The target is a glutathione S-transferase family protein from Rhizobiaceae.

Target sequence: MYILYGGDFTRAPLVQWVLEEGKIKYELRKVDILNGEHRSAEFLAINPAGLVPVLITPEGDALYEVAALMLYLADRHRLTELAPTSTDPDRGHFLSAIFHVAGDIQSEMKRFHFPHRFSLRA

Starting binder sequence: SKEELLERMEELLTQVYESAKEYVDFLKAKGKKPSKKLLERLFKFFSKIFDEVYKILYKEAEEYGLDVEELEEVYEEKKEEMEELFEKAKNS

Modelled complex:
Amino acid sequence: MYILYGGDFTRAPLVQWVLEEGKIKYELRKVDILNGEHRSAEFLAINPAGLVPVLITPEGDALYEVAALMLYLADRHRLTELAPTSTDPDRGHFLSAIFHVAGDIQSEMKRFHFPHRFSLRA
Amino acid sequence: SKEELLERMEELLTQVYESAKEYVDFLKAKGKKPSKKLLERLFKFFSKIFDEVYKILYKEAEEYGLDVEELEEVYEEKKEEMEELFEKAKNS
């Protein structure tokens, strides 16, 4: 069973969307970003980068990077209506488009911090 | 300032749309017609990304007492533009 670390002010809902589209069982564990839980020793033991969301696979791997998580789940669970397979002629264009948009958004989101919550947003 | 922060939020929403537009225009400039299925898949992803970015910004705007109605107007405008972008691409 998957475990997703997420919560308010995170992009975890994007990963949840893919999980829900695939009817994939998972447990959501909330991380209190406003109170800095993502920088706690307990959370850093799970993800040393302090980034949220983090997906724990059934095998126990801790994965991050929202676009990577979305594609990983789509591939593993064969959600071909969401993402073309690795051999689909559309695969290259799909990857280029997704990472182009995700990269631009991630860069801009990193620049968003409020004085009392100066931190990188995952 | 609050005005500067709100402008940056509106720029982020606009950037999500512009990034999607840049890629769609890139495919068209190459003389390729993207498949309808590729465009459908991209629309689902970009729309969901756009909506979730907006939800984060809305919560931040509420917390800081910013003009959420102005933010919502930009969201609605760019959401409609994104829908039009993909519909035109599918029918071109």
């Amino acid at each position: 069973m998957y475990i997703l670390y997420g919560g308010d002010f995170t992009r975890a809902p994007l990963v949840q969307w893919v999980l829900e589209e695939g009817k994939i069982k998972y447990e959501l564990r909330k991380v209190d970003i406003l109170n800095g839980e993502h920088r706690s020793a307990e959370f850093l033991a799970i993800n040393p980068a302090g980034l949220v969301p983090v997906l724990i696979t059934p095998e126990g791997d801790a994965l991050y990077e929202v676009a990577a998580l979305m594609l990983y789940l789509a591939d593993r669970h064969r959600l071909t209506e969401l993402a073309p397979t690795s051999t689909d002629p559309d695969r290259g264009h799909f990857l280029s488009a997704i990472f182009h948009v995700a990269g631009d958004i991630q860069s801009e989101m990193k620049r968003f911090h409020f004085p009392h919550r100066f931190s990188l947003r995952a | 300032s609050k005005e500067e922060l709100l402008e940056r939020m509106e720029e982020l929403l606009t950037q999500v749309y512009e990034s999607a537009k840049e890629y769609v225009d890139f495919l068209k400039a190459k003389g390729k017609k993207p498949s309808k299925k590729l465009l459908e898949r991209l629309f689902k992803f970009f729309s969901k990304i756009f909506d979730e970015v907006y939800k984060i910004l809305y919560k931040e705007a509420e917390e800081y007492g910013l003009d959420v109605e102005e933010l919502e107007e930009v969201y609605e405008e760019k959401k409609e533009e994104m829908e039009e972008l993909f519909e035109k691409a599918k029918n071109s």

Every structure and every effect on binding described here was predicted by computation, and none was measured.

## Variant 1: E60→I

Binder residue E60, in helix 2, lay against target F9 and formed a salt bridge with target R121. With E60→I, the design ranked better than the start and became the reference, the best design so far. I60 gave up the salt bridge but touched target F9, F114 and F118. An uncharged side chain probably suited these aromatic rings better than a carboxylate, which is costly to shield from water.

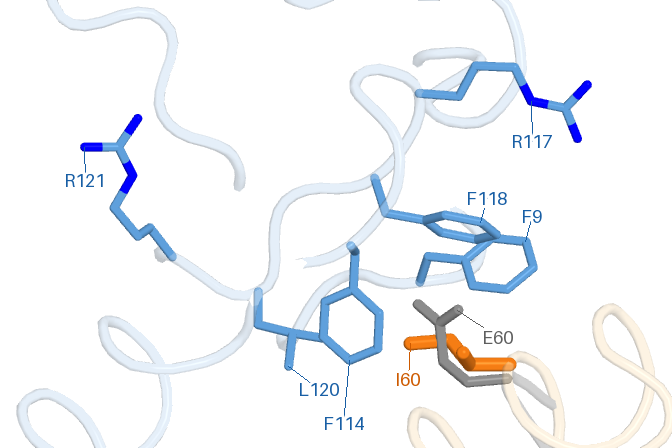
E60→I near target F9, F114, F118 and R121, with the old side chain gray, the new one orange and target residues blue. Dashes in these pictures mark polar contacts in a single prediction; the description keeps to bonds found in a majority of the models.

## Variant 2: S19→T and L42→E

In binder helix 1, S19 touched target V101 and hydrogen-bonded to D104, while L42 in helix 2 rested on target F94, A97 and I98. Together, S19→T and L42→E ranked worse than the reference. T19 kept the hydrogen bond, but E42 no longer reached target I98. Putting a charge on that hydrophobic surface was the likelier cause, though neither mutation was tried alone.

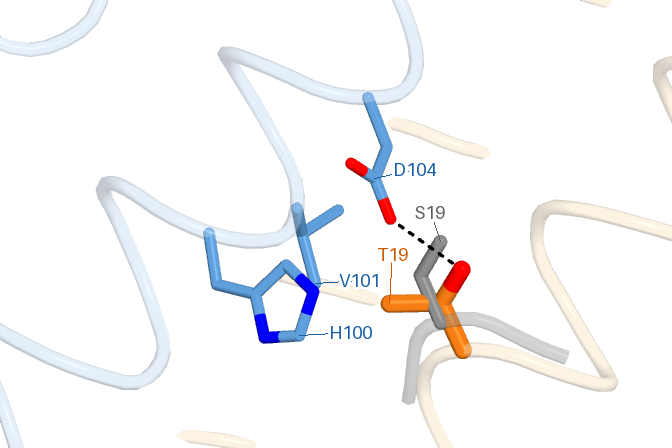
S19→T beside target H100, V101 and D104.

## Variant 3: E22→S and E52→Y

Binder E22 hydrogen-bonded to target H100 while sitting near the like-charged D104, and binder E52 touched target P13 and L14. The ranking was worse after E22→S and E52→Y. S22 had no lasting contact. Y52 hydrogen-bonded to the backbone of target T10 and R11, but binder I56 lost touch with those same residues. The large ring may have displaced its neighbor, or the lost bond to H100 may have mattered.

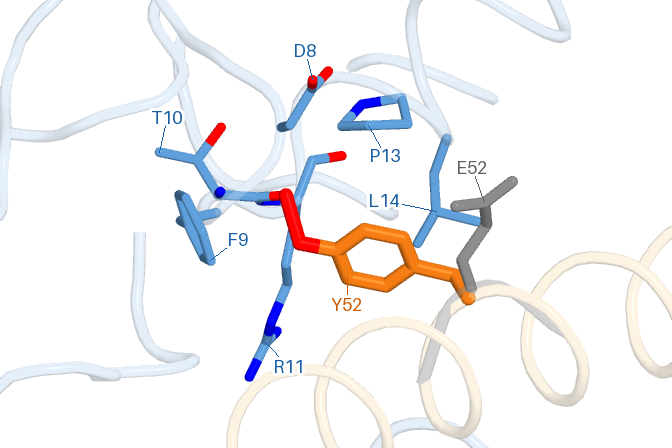
E52→Y among target T10, R11, P13 and L14.

## Variant 4: L38→E and K48→L

Both positions lay in binder helix 2, with L38 against target D90 and F94, and K48 against target L14 and W17. The variant carrying L38→E and K48→L ranked far worse. E38 placed a negative charge beside target D90, L48 retained only W17, and binder S19 lost its hydrogen bond to target D104. Repulsion between the acids was a plausible cause, although K48→L could have contributed.

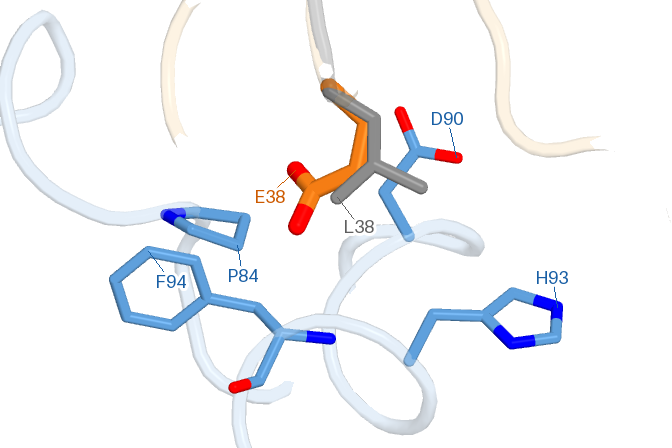
L38→E with target D90, H93 and F94.

## Variant 5: E52→N and Y64→A

This variant combined E52→N, where the binder touched target P13 and L14, with Y64→A, where it touched target P115 and F118. It ranked about the same as the reference. N52 stayed on L14 and hydrogen-bonded to the backbone of target T10, whereas A64 made no stable contact. Either the tyrosine contributed little or the two changes offset each other.

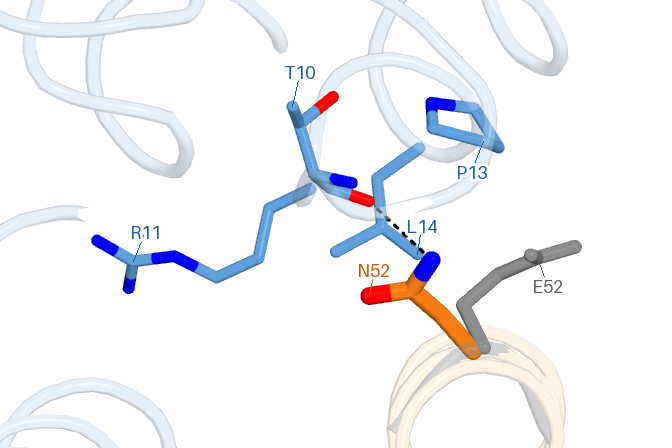
E52→N next to target T10, R11, P13 and L14.

## Variant 6: L5→M

Near the start of binder helix 1, L5 leaned on target F112 and F114. L5→M left the ranking essentially unchanged. The methionine only grazed F112, which suggested that close packing at this end of the helix added little.

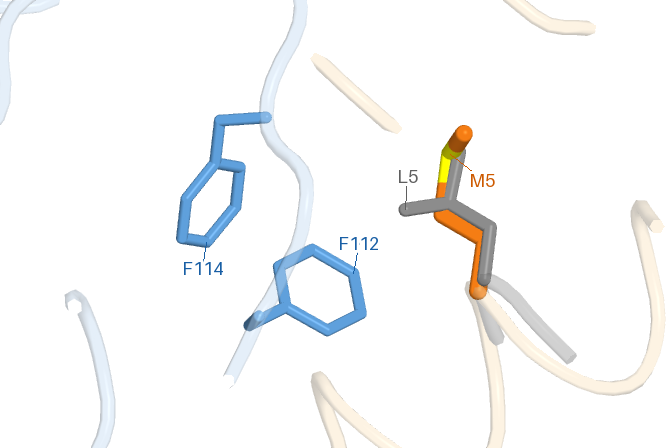
L5→M near target F112 and F114.

## Variant 7: A20→L and Y64→F

Binder A20 just brushed target V101, and binder Y64 lay on target P115 and F118. With A20→L and Y64→F, the design ranked level with the reference. L20 packed against V101 and F64 kept the tyrosine's partners, but binder E22 and Y23 lost hydrogen bonds to target H100 and H93. The extra bulk in helix 1 may have traded one set of contacts for another.

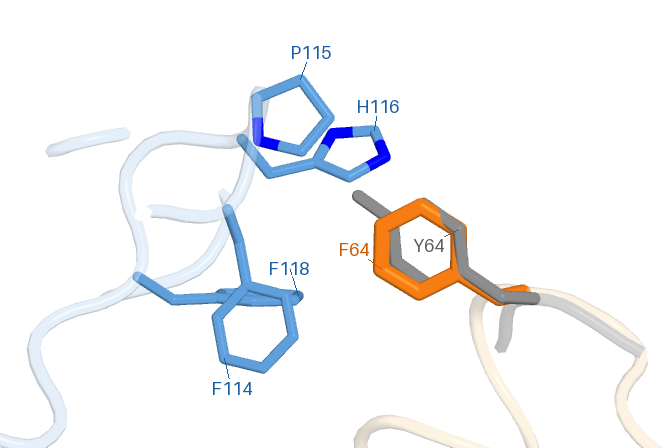
Y64→F beside target P115 and F118.

## Variant 8: E52→N

Here E52→N was made alone, replacing the binder glutamate that touched target P13 and L14. The result was again a near tie. N52 formed the same hydrogen bond to the backbone of target T10 and remained against L14. An amide can donate a hydrogen bond where a carboxylate cannot, but that brought no net advantage in this background. The tie also implied that Y64→A had cost little in variant 5.

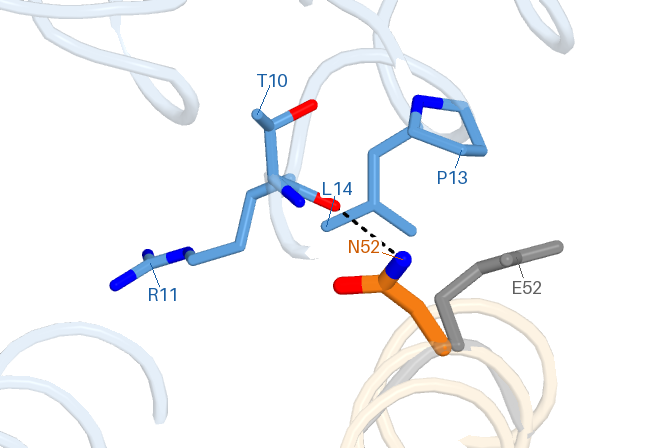
E52→N alongside target T10, R11, P13 and L14.

## Variant 9: K48→R and V53→I

In binder helix 2, K48 lay across target L14 and W17, while V53 had no consistent partner. K48→R with V53→I ranked neither better nor worse. R48 kept both contacts, as might be expected of another long, positive side chain. I53 reached target I105, but that added hydrophobic contact did not show in the ranking.

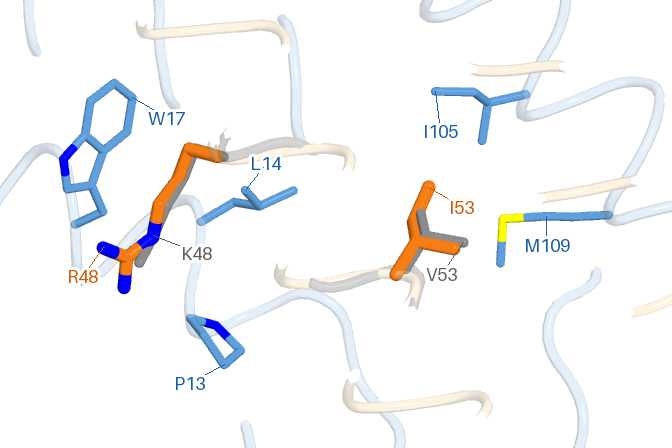
K48→R and V53→I with target L14, W17 and I105.

## Variant 10: Q15→R and Y23→R

In binder helix 1, Q15 touched target E108, and Y23 hydrogen-bonded to target H93 while covering S96 and A97. Q15→R and Y23→R together ranked better, and this variant became the reference. R15 stayed against E108 and formed a salt bridge with target D104. R23 left H93 and lay along target A97 and H100. Positive charge probably complemented the acidic part of this target helix, though the gain could not be assigned to either arginine alone.

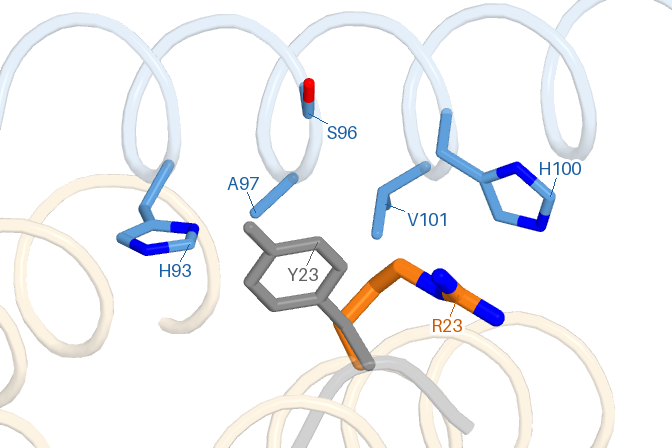
Y23→R near target H93, S96, A97 and H100.

## Variant 11: R41→Q and E72→K

Binder R41 hydrogen-bonded to the backbone of target T80, touched L82, A83, P84 and F94, and formed a salt bridge with D88. Binder E72, in helix 3, had no regular target contact. The ranking hardly moved with R41→Q and E72→K. Q41 preserved everything except the salt bridge, and K72 stayed clear of the target. Binder K44 gained a hydrogen bond to the backbone of target E81, as binder K37 lost its salt bridge to that residue. These exchanges may have balanced out.

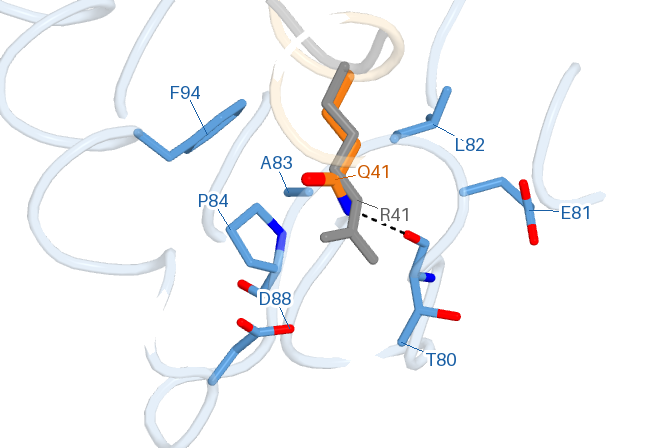
R41→Q with target T80, L82, A83, P84, D88 and F94.

## Variant 12: R41→Q and E52→N

R41→Q again changed the binder residue lying along the target's T80–P84 loop and paired with D88, now alongside E52→N at the contact with target P13 and L14. This combination ranked better and took over as the reference. Q41 held the loop without the salt bridge, while N52 hydrogen-bonded to the backbone of target T10 and touched R11 and L14.

Neutral amides able to bond to the target backbone may have suited both sites. However, each mutation had appeared in earlier ties, and the contacts did not clearly explain the difference. Small effects may have added up, or N52 may have helped only after the changes in helix 1.

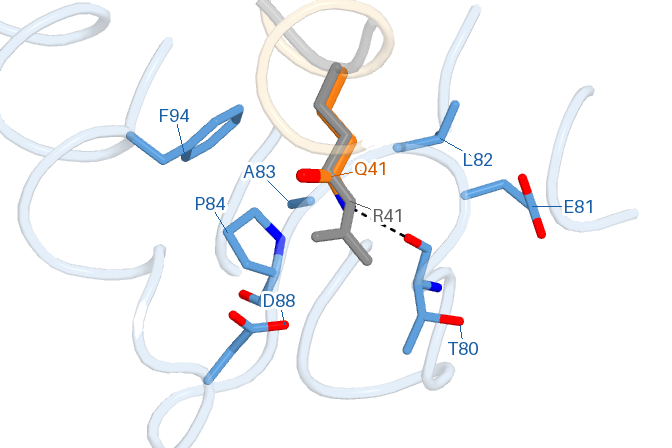
R41→Q against target T80, L82, A83, P84, D88 and F94.

## Variant 13: L5→M

In the new reference, binder L5 rested on target F118 and L120. Repeating L5→M in this setting gave much the same ranking. M5 lost those contacts and once more only skimmed target F112, supporting the idea that the leucine's packing was dispensable.

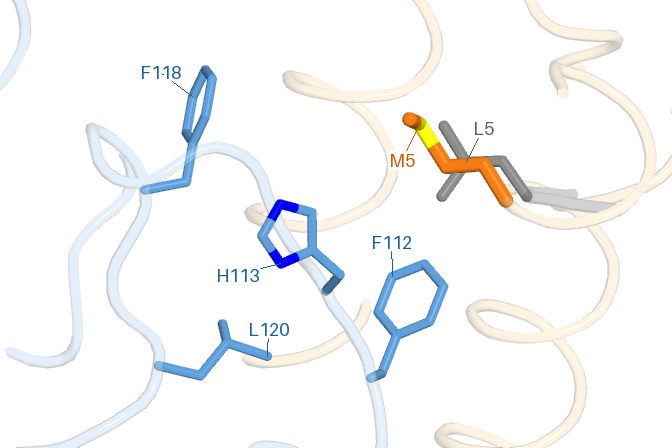
L5→M near target F112, F118 and L120.

## Variant 14: K59→G

Binder K59, late in helix 2, lay against target F9. Removing its side chain with K59→G made no appreciable difference to the ranking. G59 scarcely touched the ring. Glycine also tends to destabilize helices, so the tie suggested that little depended on this position, perhaps because binder I56 and I60 also covered F9.

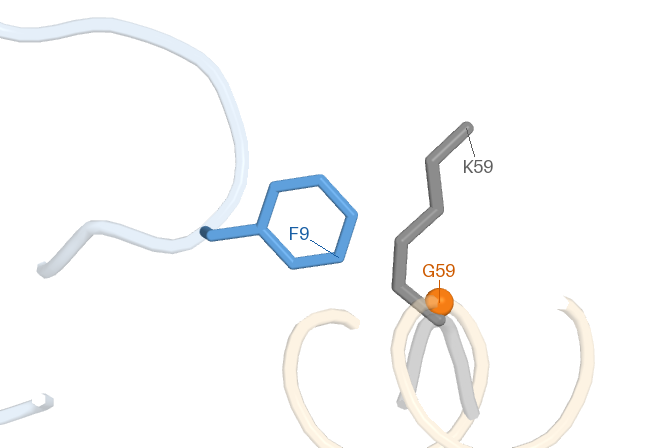
K59→G beside target F9.

## Variant 15: L5→Y

L5→Y put an aromatic ring where the binder leucine had met target F118 and L120. This variant ranked on a par with the reference. Y5 lay instead against target F112 and P115 and hydrogen-bonded to the backbone of H113. The site seemed to accept different side chains in different arrangements without favoring any.

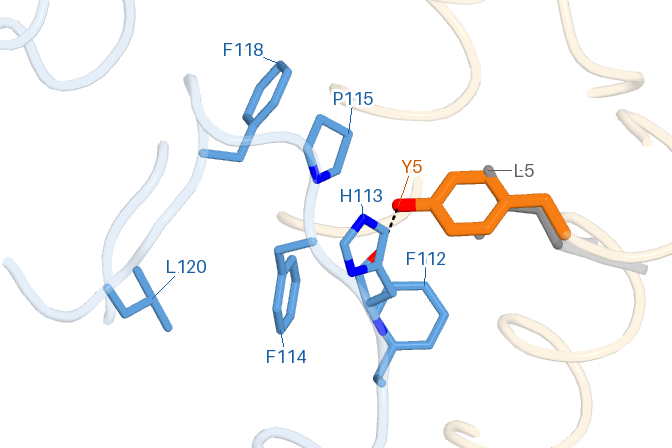
L5→Y among target F112, H113, P115, F118 and L120.

## Variant 16: L5→M and K59→G

L5→M and K59→G were combined, changing the binder residues that touched target F118 and L120, and target F9, respectively. The pair ranked about even with the reference. M5 made only glancing contact with target F112, as did G59 with F9. Both positions were probably peripheral, since loosening them together carried no evident cost.

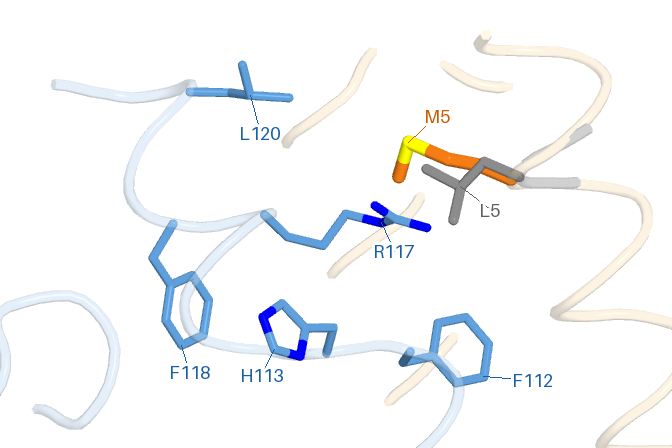
L5→M with target F112, F118 and L120.

## Variant 17: Q41→R and K44→R

Binder Q41 lay along the target's T80–P84 loop, and binder K44 touched target W17 and hydrogen-bonded to the backbone of E81. Q41→R with K44→R produced no real change in rank. R41 recovered the salt bridge to target D88, while R44 kept W17 but lost the backbone bond. Those effects may have cancelled, or position 41 may accept either residue so long as it covers the loop and bonds to T80.

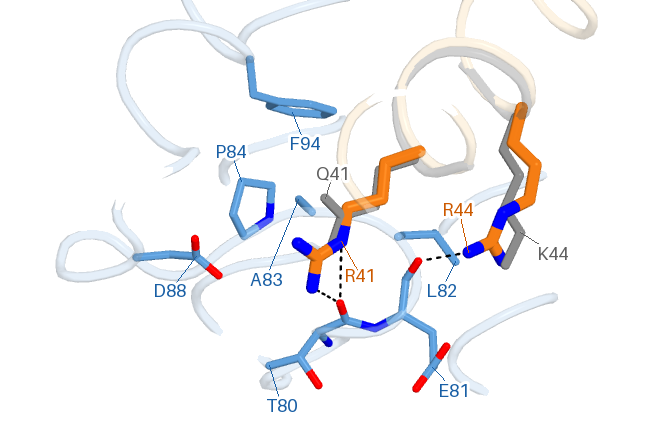
Q41→R and K44→R near target T80, E81, L82, P84 and D88.

## Variant 18: I60→N

In the reference, binder I60 touched target F9. After I60→N, the design ranked about where it had before. N60 contacted target F9, F114 and F118. Because a polar amide served as well as isoleucine here, the gain in variant 1 may have come more from removing the glutamate's charge than from adding a hydrophobic group.

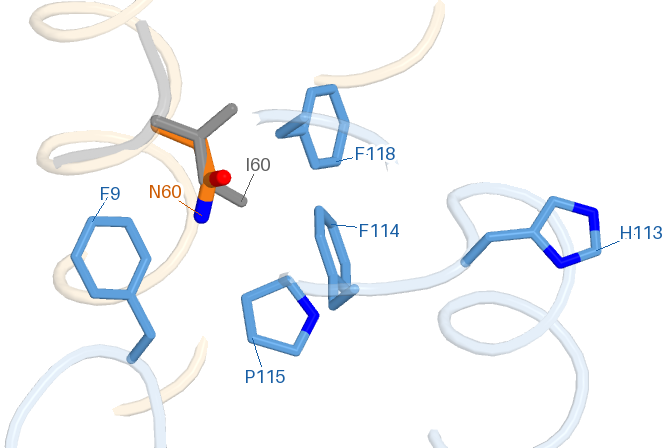
I60→N beside target F9, F114 and F118.

## The resulting design

The best design overall was variant 12, carrying Q15→R, Y23→R, R41→Q, E52→N and E60→I. It ranked far better than the start, and its interface was predicted with confidence.

Final binder sequence: SKEELLERMEELLTRVYESAKERVDFLKAKGKKPSKKLLEQLFKFFSKIFDNVYKILYKIAEEYGLDVEELEEVYEEKKEEMEELFEKAKNS

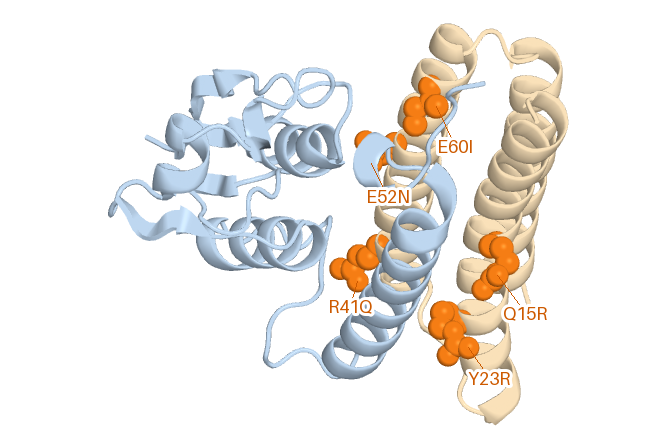
The whole final complex, with the target pale blue, the binder pale orange and the side chains that differ from the start as orange spheres.

## What the predictions favor

The predictions favored a hydrophobic face on binder helix 2, with L38, L42, F45 and F46 covering target F94, A97, I98 and V101. Binder F45 also reached target W17, M70, L71 and L82, while binder I49 met target L14 and binder I56 met target F9 and M109. Of these positions, only 38 and 42 were mutated, so the others' importance was inferred from contacts.

Along binder helix 1, V16 lay on target I105 and S19 hydrogen-bonded to target D104. Arginines at 15 and 23 were favored as a pair, with R15 forming a salt bridge to target E108 in the final model and R23 lying on target A97 and H100.

Near the target's loops, the favored binder had Q41 bonding to the backbone of T80 and N52 to that of T10, although arginine remained workable at 41 alongside R44. Position 60, facing target F9, did well with an uncharged side chain, either isoleucine or asparagine. Binder positions 5, 59 and 64 tolerated every replacement tried.

The predictions argued most clearly against glutamate facing the target's hydrophobic surfaces: at binder position 60 and, on evidence from paired mutations, at 42 and at 38, where target D90 also lay close. Tyrosine at 52 combined with serine at 22 was disfavored too. Added contacts alone were a poor guide to better predicted binding.